A glycine at the end of a short helix leaves its backbone exposed on the surface of the target, a non-specific serine/threonine protein kinase from Cyanobacteriota. The starting design, an 82-residue minibinder, lays two helices across it.

Target sequence: MGGQVLGDRYEVERQLGKKSGRWTLQARDLKTQSSVILKLLFLDDSLTATDLKLFKREVEALKLLQHPATPHYQGYFEMELPSQDRAMALVQSYIQGVSLKNYLAESRKFSQQEVIEIARQALGILDSLHTHSPSIIHRDIRPSNILLQPGLPVNSAKIYLVDFGTVKSLTSGTTAFTVVGTDGYLPPEQAGGRVLAVSDLYSLGATLAESLTGIPPNQMQTRGLRIQFEEYVELTPDFAQWLKGLLSPSLDHRWESAAQALAALEALG

Starting design: RRRRRRYRRLIRNLREEFQEFKRNFRRFMKRYRAEMEKNGDNDEEDEKDFQELQESFEEGKREFEEDVEELEEEMKEEKKKE

The predicted pose of the binder on its target:
């Protein structure tokens, strides 16, 4: 793959990810000289209906995205592989940053004030996505998909939300293997196959709780479906209550929108 | 013709995935009900959460049926093209 030119325009620089039938590559756009991400879906005998639907969903989501903190759609093409199978290729902008997952892997825990800033920016992005027509739902908010601007303190860094639509979807015939107890970022309604805009809020809450505690959500104590994050870190009572509003397993008790959650967060102040 | 064979395979795959989804959902709900019985307090909130999970499953089922119908329609259009 290195040095190969795809779609008569994109020179591959390195492979960032590889799964059966799905590759993520960093490439140079020879027309603009900027870095891009290529996401390939191979149309071979291993193709599933789920993979095809998720890939098409990501292409459409990126075409609609117009937020500076998200990847930008740059193109789509199809190509023939040496095997004579075809592949679909999505081209998106490259975002340079360090993921929350990377920080957490180095045992970096975040203070309440740092998490408030991450939450403020993340909710602003989600509000823009969820109020779009049609609504754009990320579906896989987790530490690996939130990037921080490099070279700055966390409280001063811009954040970016990446990897739209490449995630496990519990709707439209996808598997329900990603229940609450599997990795802990997905809300209970996704165990039943339902993905809502407020599902992203739960996933953000799980990500924020991990950032505060250093403990993955699936390793925290639970009471029923409720993650007991307060047992691992001291938080002010009003912030803890706000975070519980993101992490409510019940749709009735969860914040009703990113905008509502953001307004409540700012009111703490 | 090759495209029609691909649609048939995708429909079969989707039905198989839905059967596995149903099995996993039943298993999840059984474990969740067992947890409700162990934690006798918060019965009303837990029962509401249980009902919401059931509703989510019914929505997922409807969406699966729509996905199958969509693939069947696409296959039908490919048949018209010869």
């Amino acid at each position: 793959m290195g040095g190969q030119v795809l779609g008569d325009r994109y020179e591959v620089e390195r492979q960032l990810g590889k799964k059966s039938g799905r590759w993520t590559l960093q490439a140079r756009d020879l027309k603009t000289q900027s870095s891009v991400i290529l996401k390939l879906l191979f149309l071979d005998d291993s193709l599933t209906a789920t993979d095809l639907k998720l890939f098409k969903r990501e292409v459409e989501a990126l075409k609609l995205l117009q937020h500076p903190a998200t990847p930008h759609y740059q193109g789509y093409f199809e190509m023939e592989l040496p095997s004579q199978d075809r592949a679909m290729a999505l081209v998106q902008s490259y975002i340079q940053g360090v993921s929350l997952k990377n920080y957490l892997a180095e045992s970096r825990k975040f203070s309440q004030q740092e998490v408030i800033e991450i939450a403020r920016q993340a909710l602003g992005i989600l509000d823009s996505l969820h109020t779009h027509s049609p609504s754009i739902i990320h579906r896989d908010i987790r530490p690996s998909n939130i990037l921080l601007q490099p070279g700055l303190p966390v409280n001063s860094a811009k954040i970016y939300l990446v990897d739209f639509g490449t995630v496990k979807s519990l709707t439209s015939g996808t598997t329900a293997f990603t229940v609450v107890g599997t990795d802990g970022y997905l809300p209970p309604e996704q165990a039943g196959g339902r993905v809502l805009a407020v599902s992203d809020l739960y996933s953000l809450g799980a990500t924020l709780a991990e950032s505060l505690t250093g403990i993955p959500p699936n390793q925290m104590q639970t009471r029923g479906l409720r993650i007991q994050f307060e047992e691992y870190v001291e938080l002010t009572p009003d912030f803890a209550q706000w975070l519980k509003g993101l992490l409510s397993p019940s749709l009735d008790h969860r914040w009703e929108s990113a905008a509502q959650a953001l307004a409540a967060l700012e009111a703490l102040g | 013709r090759r495209r029609r064979r691909r649609y048939r395979r995708l429909i079969r795959n989707l039905r198989e995935e839905f059967q596995e989804f149903k099995r996993n959902f039943r298993r999840f709900m059984k474990r969740y009900r067992a947890e409700m019985e162990k934690n006798g307090d918060n019965d009303e909130e837990d029962e509401k959460d249980f009902q919401e999970l059931q509703e989510s499953f019914e929505e997922g089922k409807r969406e699966f049926e729509e996905d199958v119908e969509e693939l069947e329609e696409e296959m039908k259009e490919e048949k018209k093209k010869e």

Every structure here is a prediction, and each verdict on binding is computed from the modelled interface rather than measured.

At the start, F21 and F25 on binder helix 1 and S56 on helix 2 cover that glycine, target G192. Helix 1 also meets target L47 to T50 and L225, while helix 2 forms several salt bridges. Each mutant is made from the working design, the best binder so far, and compared with it. Residues belong to the binder unless marked as the target's.

N24A, in helix 1, leaves predicted binding about the same. The asparagine has no steady partner, whereas the alanine rests against target F177, and E63 gains a salt bridge to target R57. These additions bring no clear benefit, and the mutation is not kept.

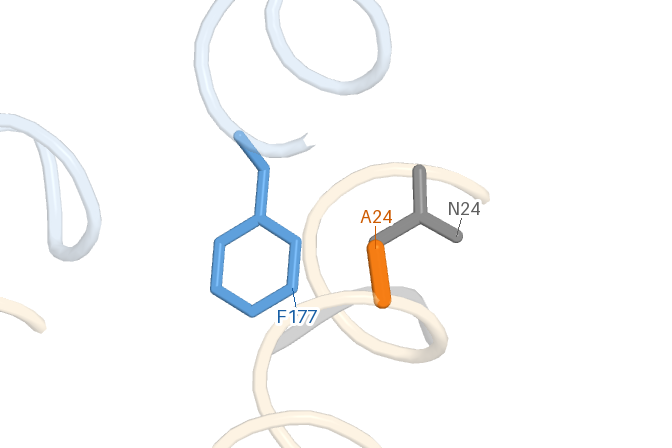
N24A beside target F177, with the old side chain gray, the new one orange and target residues blue. Only one of the repeated predictions is pictured each time, with dashes for its possible hydrogen bonds; the text follows the consensus of the predictions, so the two can differ.

The helix 1 mutant Y32V is predicted to bind more tightly and becomes the working design. Both side chains lie against target L225, but with valine the binder shifts: N24 meets target A176, F28 meets target T178, and E63 pairs with target R57. A smaller hydrophobic group may let the helix settle more favorably.

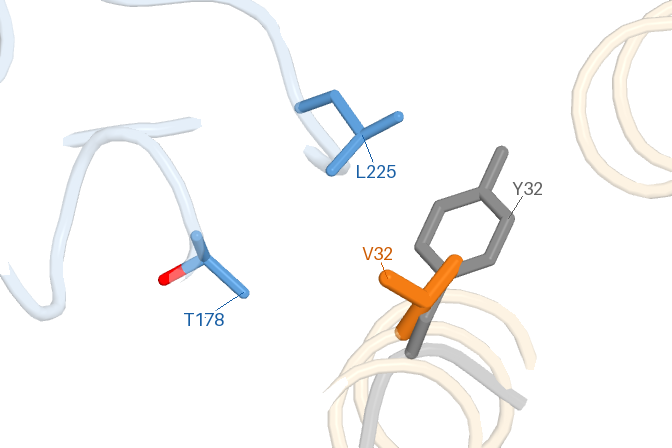
Y32V with target T178 and L225.

With L10M in helix 1 and F64V in helix 2, the binder is predicted to bind more weakly. L10 normally nestles against target L47, T48 and A49, while F64 has no steady partner. The mutant cannot be placed reliably on the target, so contacts cannot show which mutation is responsible.

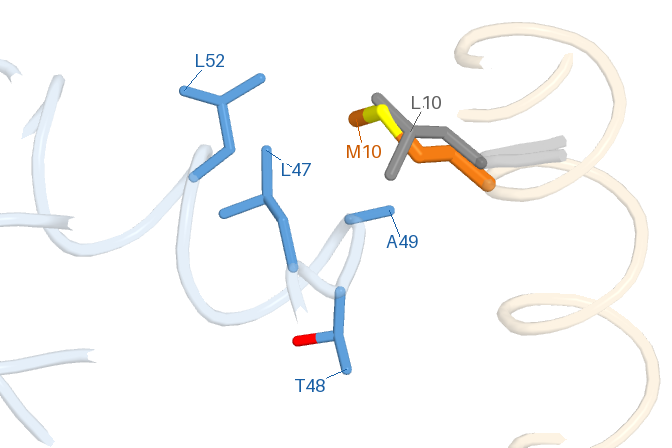
L10M with target L47, T48, A49 and L52.

E17S and F28W, both in helix 1, give a mutant predicted to bind more weakly. In the working design, E17 hydrogen-bonds to target T50 and F28 lies on target T178 and A191. Serine may be too short or tryptophan too bulky, but the mutant's position is too uncertain to tell.

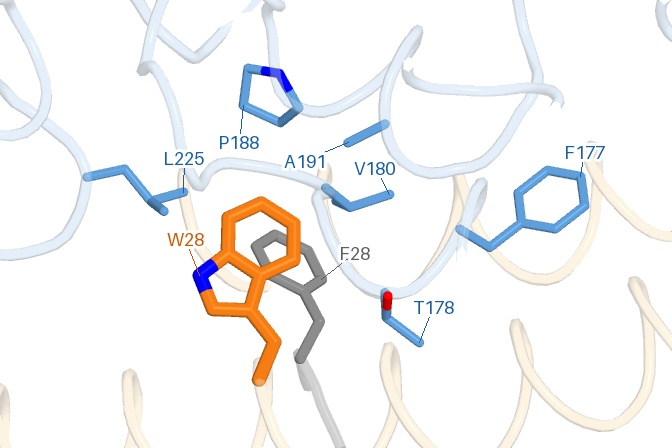
F28W among target F177, T178, V180, P188, A191 and L225.

The helix 1 double mutant N13T and V32T is predicted to bind more weakly. N13 touches target T48 and hydrogen-bonds to the backbone of target A49, and V32 leans on target L225. No dependable arrangement emerges for the mutant. Threonine might miss the backbone bond at one site or bring an unwelcome hydroxyl to the other.

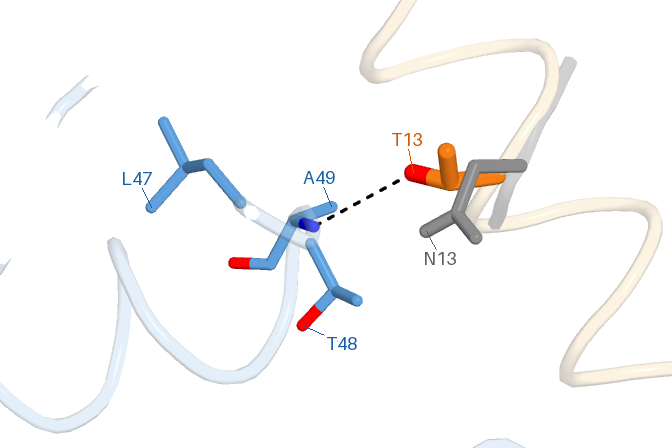
N13T beside target L47, T48 and A49.

Carrying E45D and D49I in helix 2, the binder is predicted to bind more tightly, and both mutations are kept. Each old side chain forms a salt bridge with target R226, and both bridges go. D45 only grazes target H253, which E45 lay against, while I49 settles on target S250. F28 moves from target T178 to target V180, and E52 reaches target L251. Close packing may suit this patch better than exposed charge pairs, though neither mutation is tested alone.

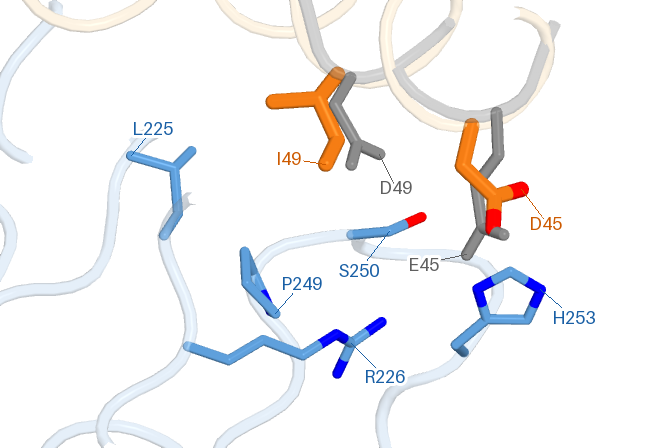
D49I and E45D with target L225, R226, P249, S250 and H253.

The single mutant F64V, in helix 2, is predicted to bind more weakly. Neither side chain holds a steady target contact, yet F21 loses its contact with target G193. The large ring may brace the two helices and so position the residues that do face the target.

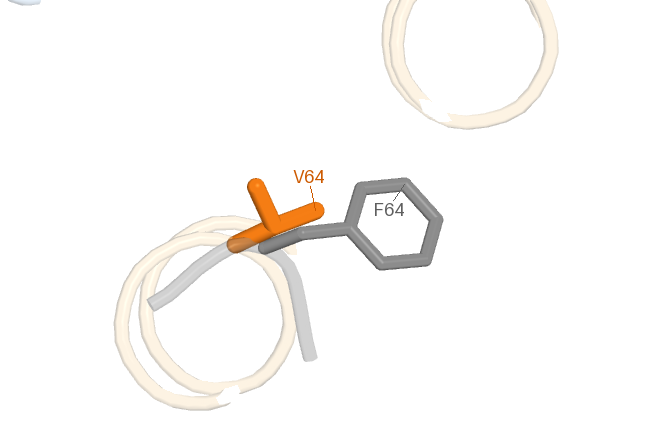
F64V, with no target residue near enough to draw.

N24Q in helix 1 and F57L in helix 2 make little difference to predicted binding and are dropped. Position 24 goes from brushing target G173 to brushing target T174 and T175, and position 57 loses its backbone hydrogen bond to target G192. Gains elsewhere, including a salt bridge from E55 to target R194, may offset the losses.

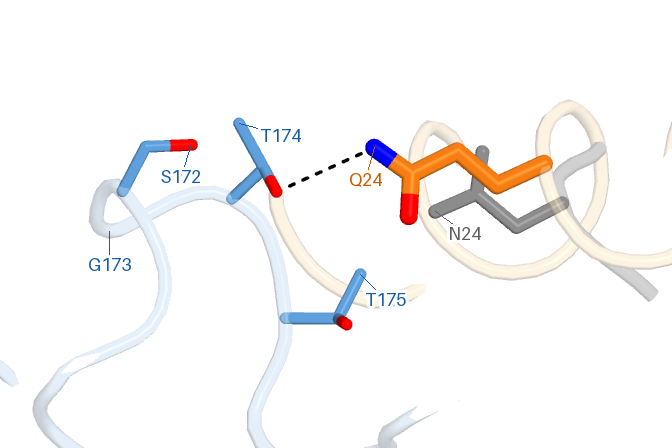
N24Q near target S172, G173, T174 and T175.

The helix 2 mutant K48A is predicted to bind about as tightly as the working design, which stays unchanged. Lysine lies against target D252 and forms a salt bridge with it, while alanine hardly reaches it. A new bridge from binder D45 to target R226 may compensate.

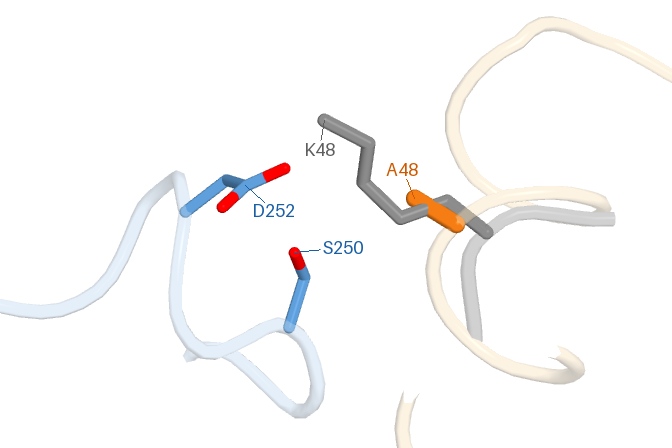
K48A with target S250 and D252.

L10M in helix 1 and L53N in helix 2 yield a mutant predicted to bind more tightly, now the working design. M10 keeps leucine's contacts with target L47, T48 and A49. Where L53 simply rests on target P188, N53 hydrogen-bonds to the backbone of target P188 and G192. The binder shifts, bringing R31 to target G224 and L225 and taking L14 off target A49. Satisfying exposed backbone is a plausible reason for the gain, but the two mutations are not separated.

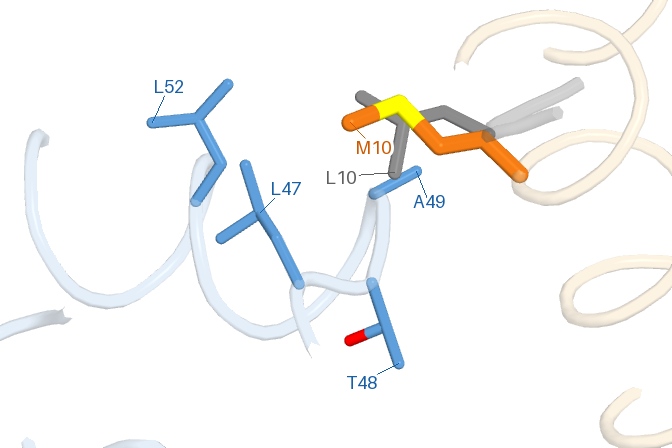
L10M with target L47, T48, A49 and L52.

With Q19R in helix 1 and D67E in helix 2, predicted binding is essentially unchanged, and neither is retained. Position 19 has no steady target partner in either form. E67 preserves the salt bridge to target K53 and also reaches target F177, so either acid appears to serve.

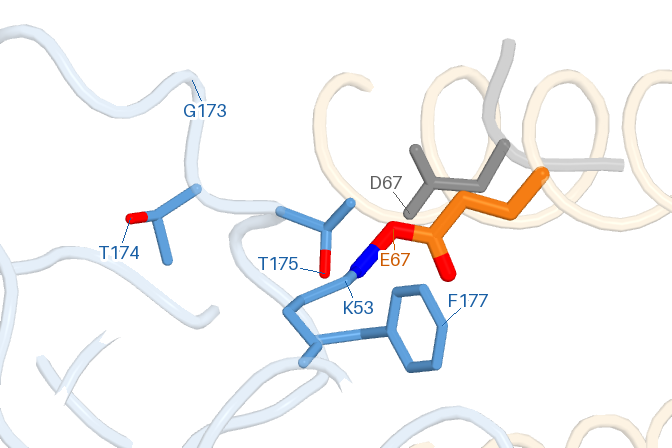
D67E with target K53, G173, T174, T175 and F177.

The helix 2 mutant D46L is predicted to bind more tightly and is carried forward. Aspartate only skims target L225, whereas leucine packs against it, and F28 now joins in. Replacing a charge with a hydrophobic group probably helps bury this target leucine.

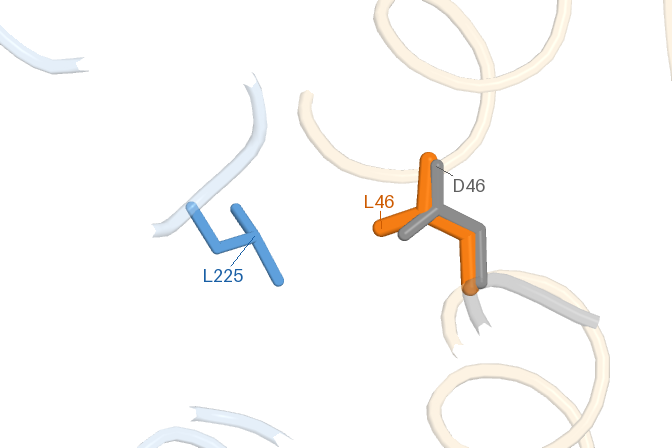
D46L beside target L225.

Given L14V in helix 1 and K48G in helix 2, the binder is predicted to bind more weakly. L14 sits against target F177, which the shorter valine scarcely reaches, and glycine gives up the salt bridge to target D252. Since K48A loses that bridge without evident cost, poorer packing or glycine's tendency to loosen a helix is the likelier cause.

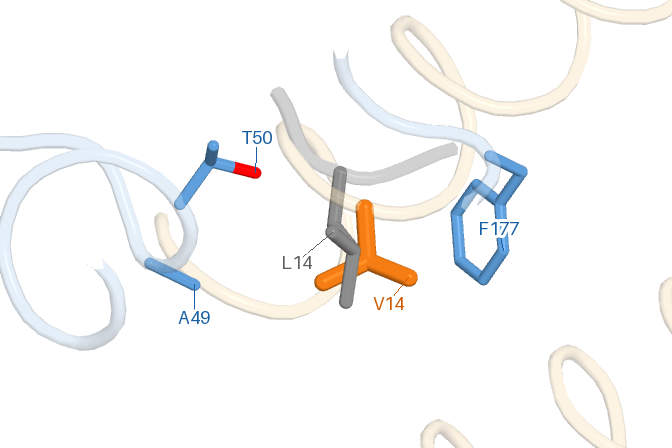
L14V with target A49, T50 and F177.

E35D, in helix 1, has no clear effect on predicted binding and is not adopted. Glutamate lies against target G224, while the shorter aspartate makes only glancing contact with target G224 and L225. That packing seems to contribute little.

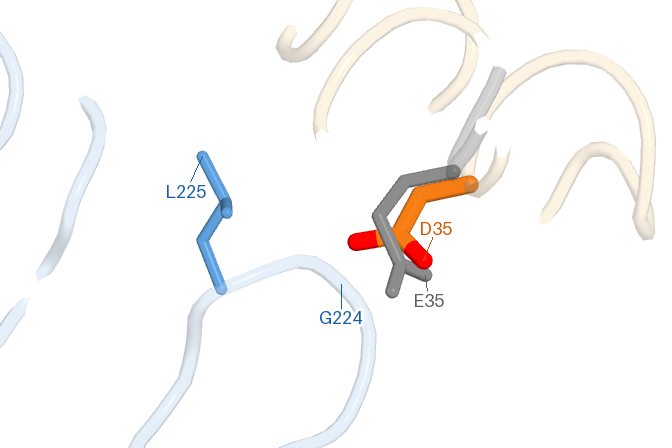
E35D near target G224 and L225.

The mutant with E37K in helix 1 and G60T in helix 2 is predicted to bind more tightly and becomes the working design. Position 37 has no steady target contact before or after. G60 merely brushes target T175 and F177, but T60 presses on target F177 and hydrogen-bonds to the backbone of target G192. F21 also gains target A191. Threonine's methyl and hydroxyl seem well matched to a ring beside exposed backbone, although E37K may contribute.

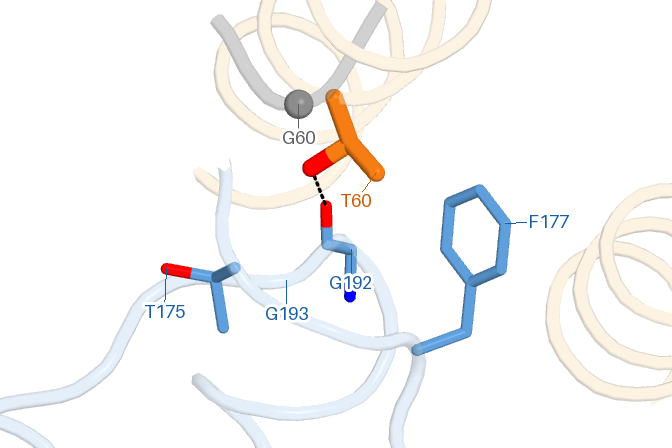
G60T with target T175, F177, G192 and G193.

D45E and L46G, neighbors in helix 2, produce a mutant predicted to bind more weakly. Position 45 stays on target S250 and trades a hydrogen bond to target H253 for a salt bridge to target R226. Glycine loses target L225, as does F28, and R31 and E35 lose hydrogen bonds to the same target loop. The salt bridge apparently cannot make up for lost packing and a more flexible helix.

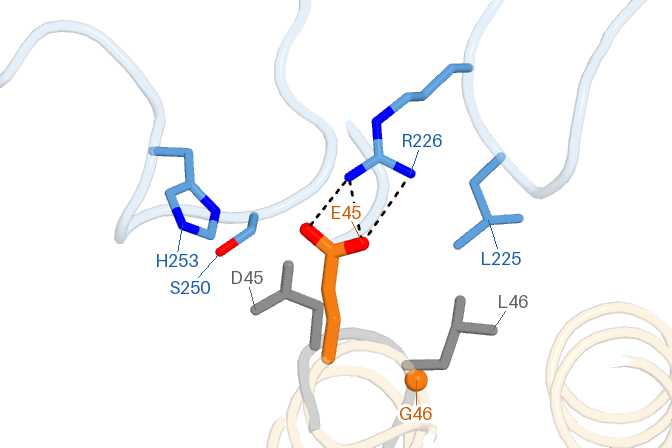
D45E and L46G with target L225, R226, S250 and H253.

R5H and F25M, both in helix 1, leave predicted binding much as it is and are not kept. Neither residue at position 5 engages the target steadily. F25 covers target A191 and G192, while methionine retains only the alanine, and D67 gains a hydrogen bond to target T175. Another sizeable hydrophobic group seems tolerable at 25.

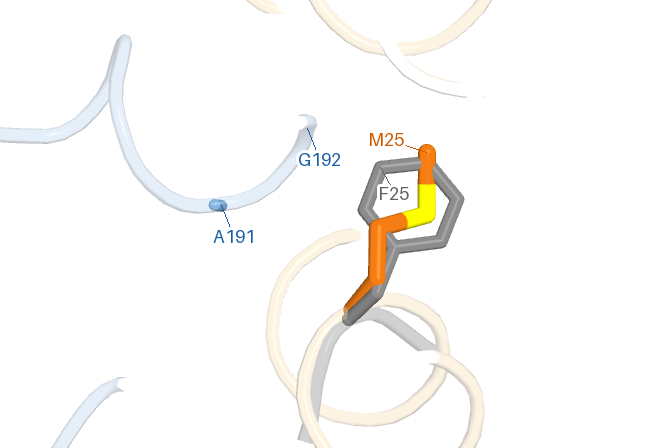
F25M beside target A191 and G192.

The best design overall carries L10M, Y32V, E37K, E45D, D46L, D49I, L53N and G60T. It is predicted to bind far more tightly than the starting design, and its interface is modelled with confidence.

Final design: RRRRRRYRRMIRNLREEFQEFKRNFRRFMKRVRAEMKKNGDNDEDLEKIFQENQESFEETKREFEEDVEELEEEMKEEKKKE

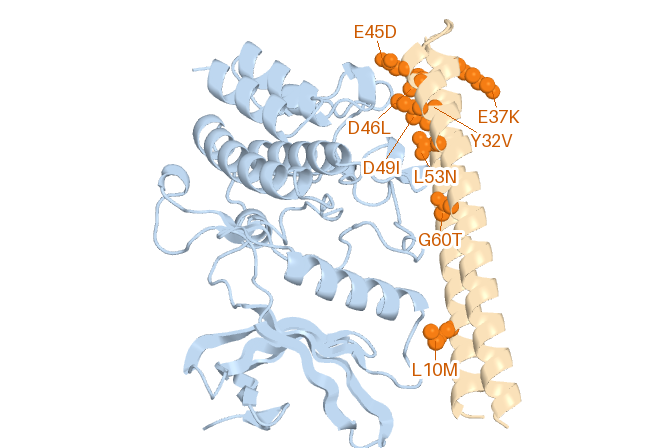
The final complex, with the target pale blue, the binder pale orange and side chains that differ from the start as orange spheres.

The predictions favor a binder that surrounds target A191 and G192 with both hydrophobic cover and hydrogen bonds: large nonpolar side chains at 21, 25 and 28, and small polar ones such as N53, S56 and T60 facing the backbone. Target L225 suits compact hydrophobic partners such as V32, L46 and I49, while target F177 is enclosed by L14, F18, F21, T60 and F64. At the edge, M10, N13 and E17 hold target T48 to T50, and an acid at 67 pairs with target K53.

The predictions disfavor shrinking F64 to valine and, on the evidence of double mutants only, glycine at 46 or 48, shorter side chains at 13, 14 or 17, tryptophan at 28 and threonine at 32. Salt bridges to target R226 and D252 appear dispensable, and the models favor packing around target L225 over keeping a bridge to its neighboring arginine.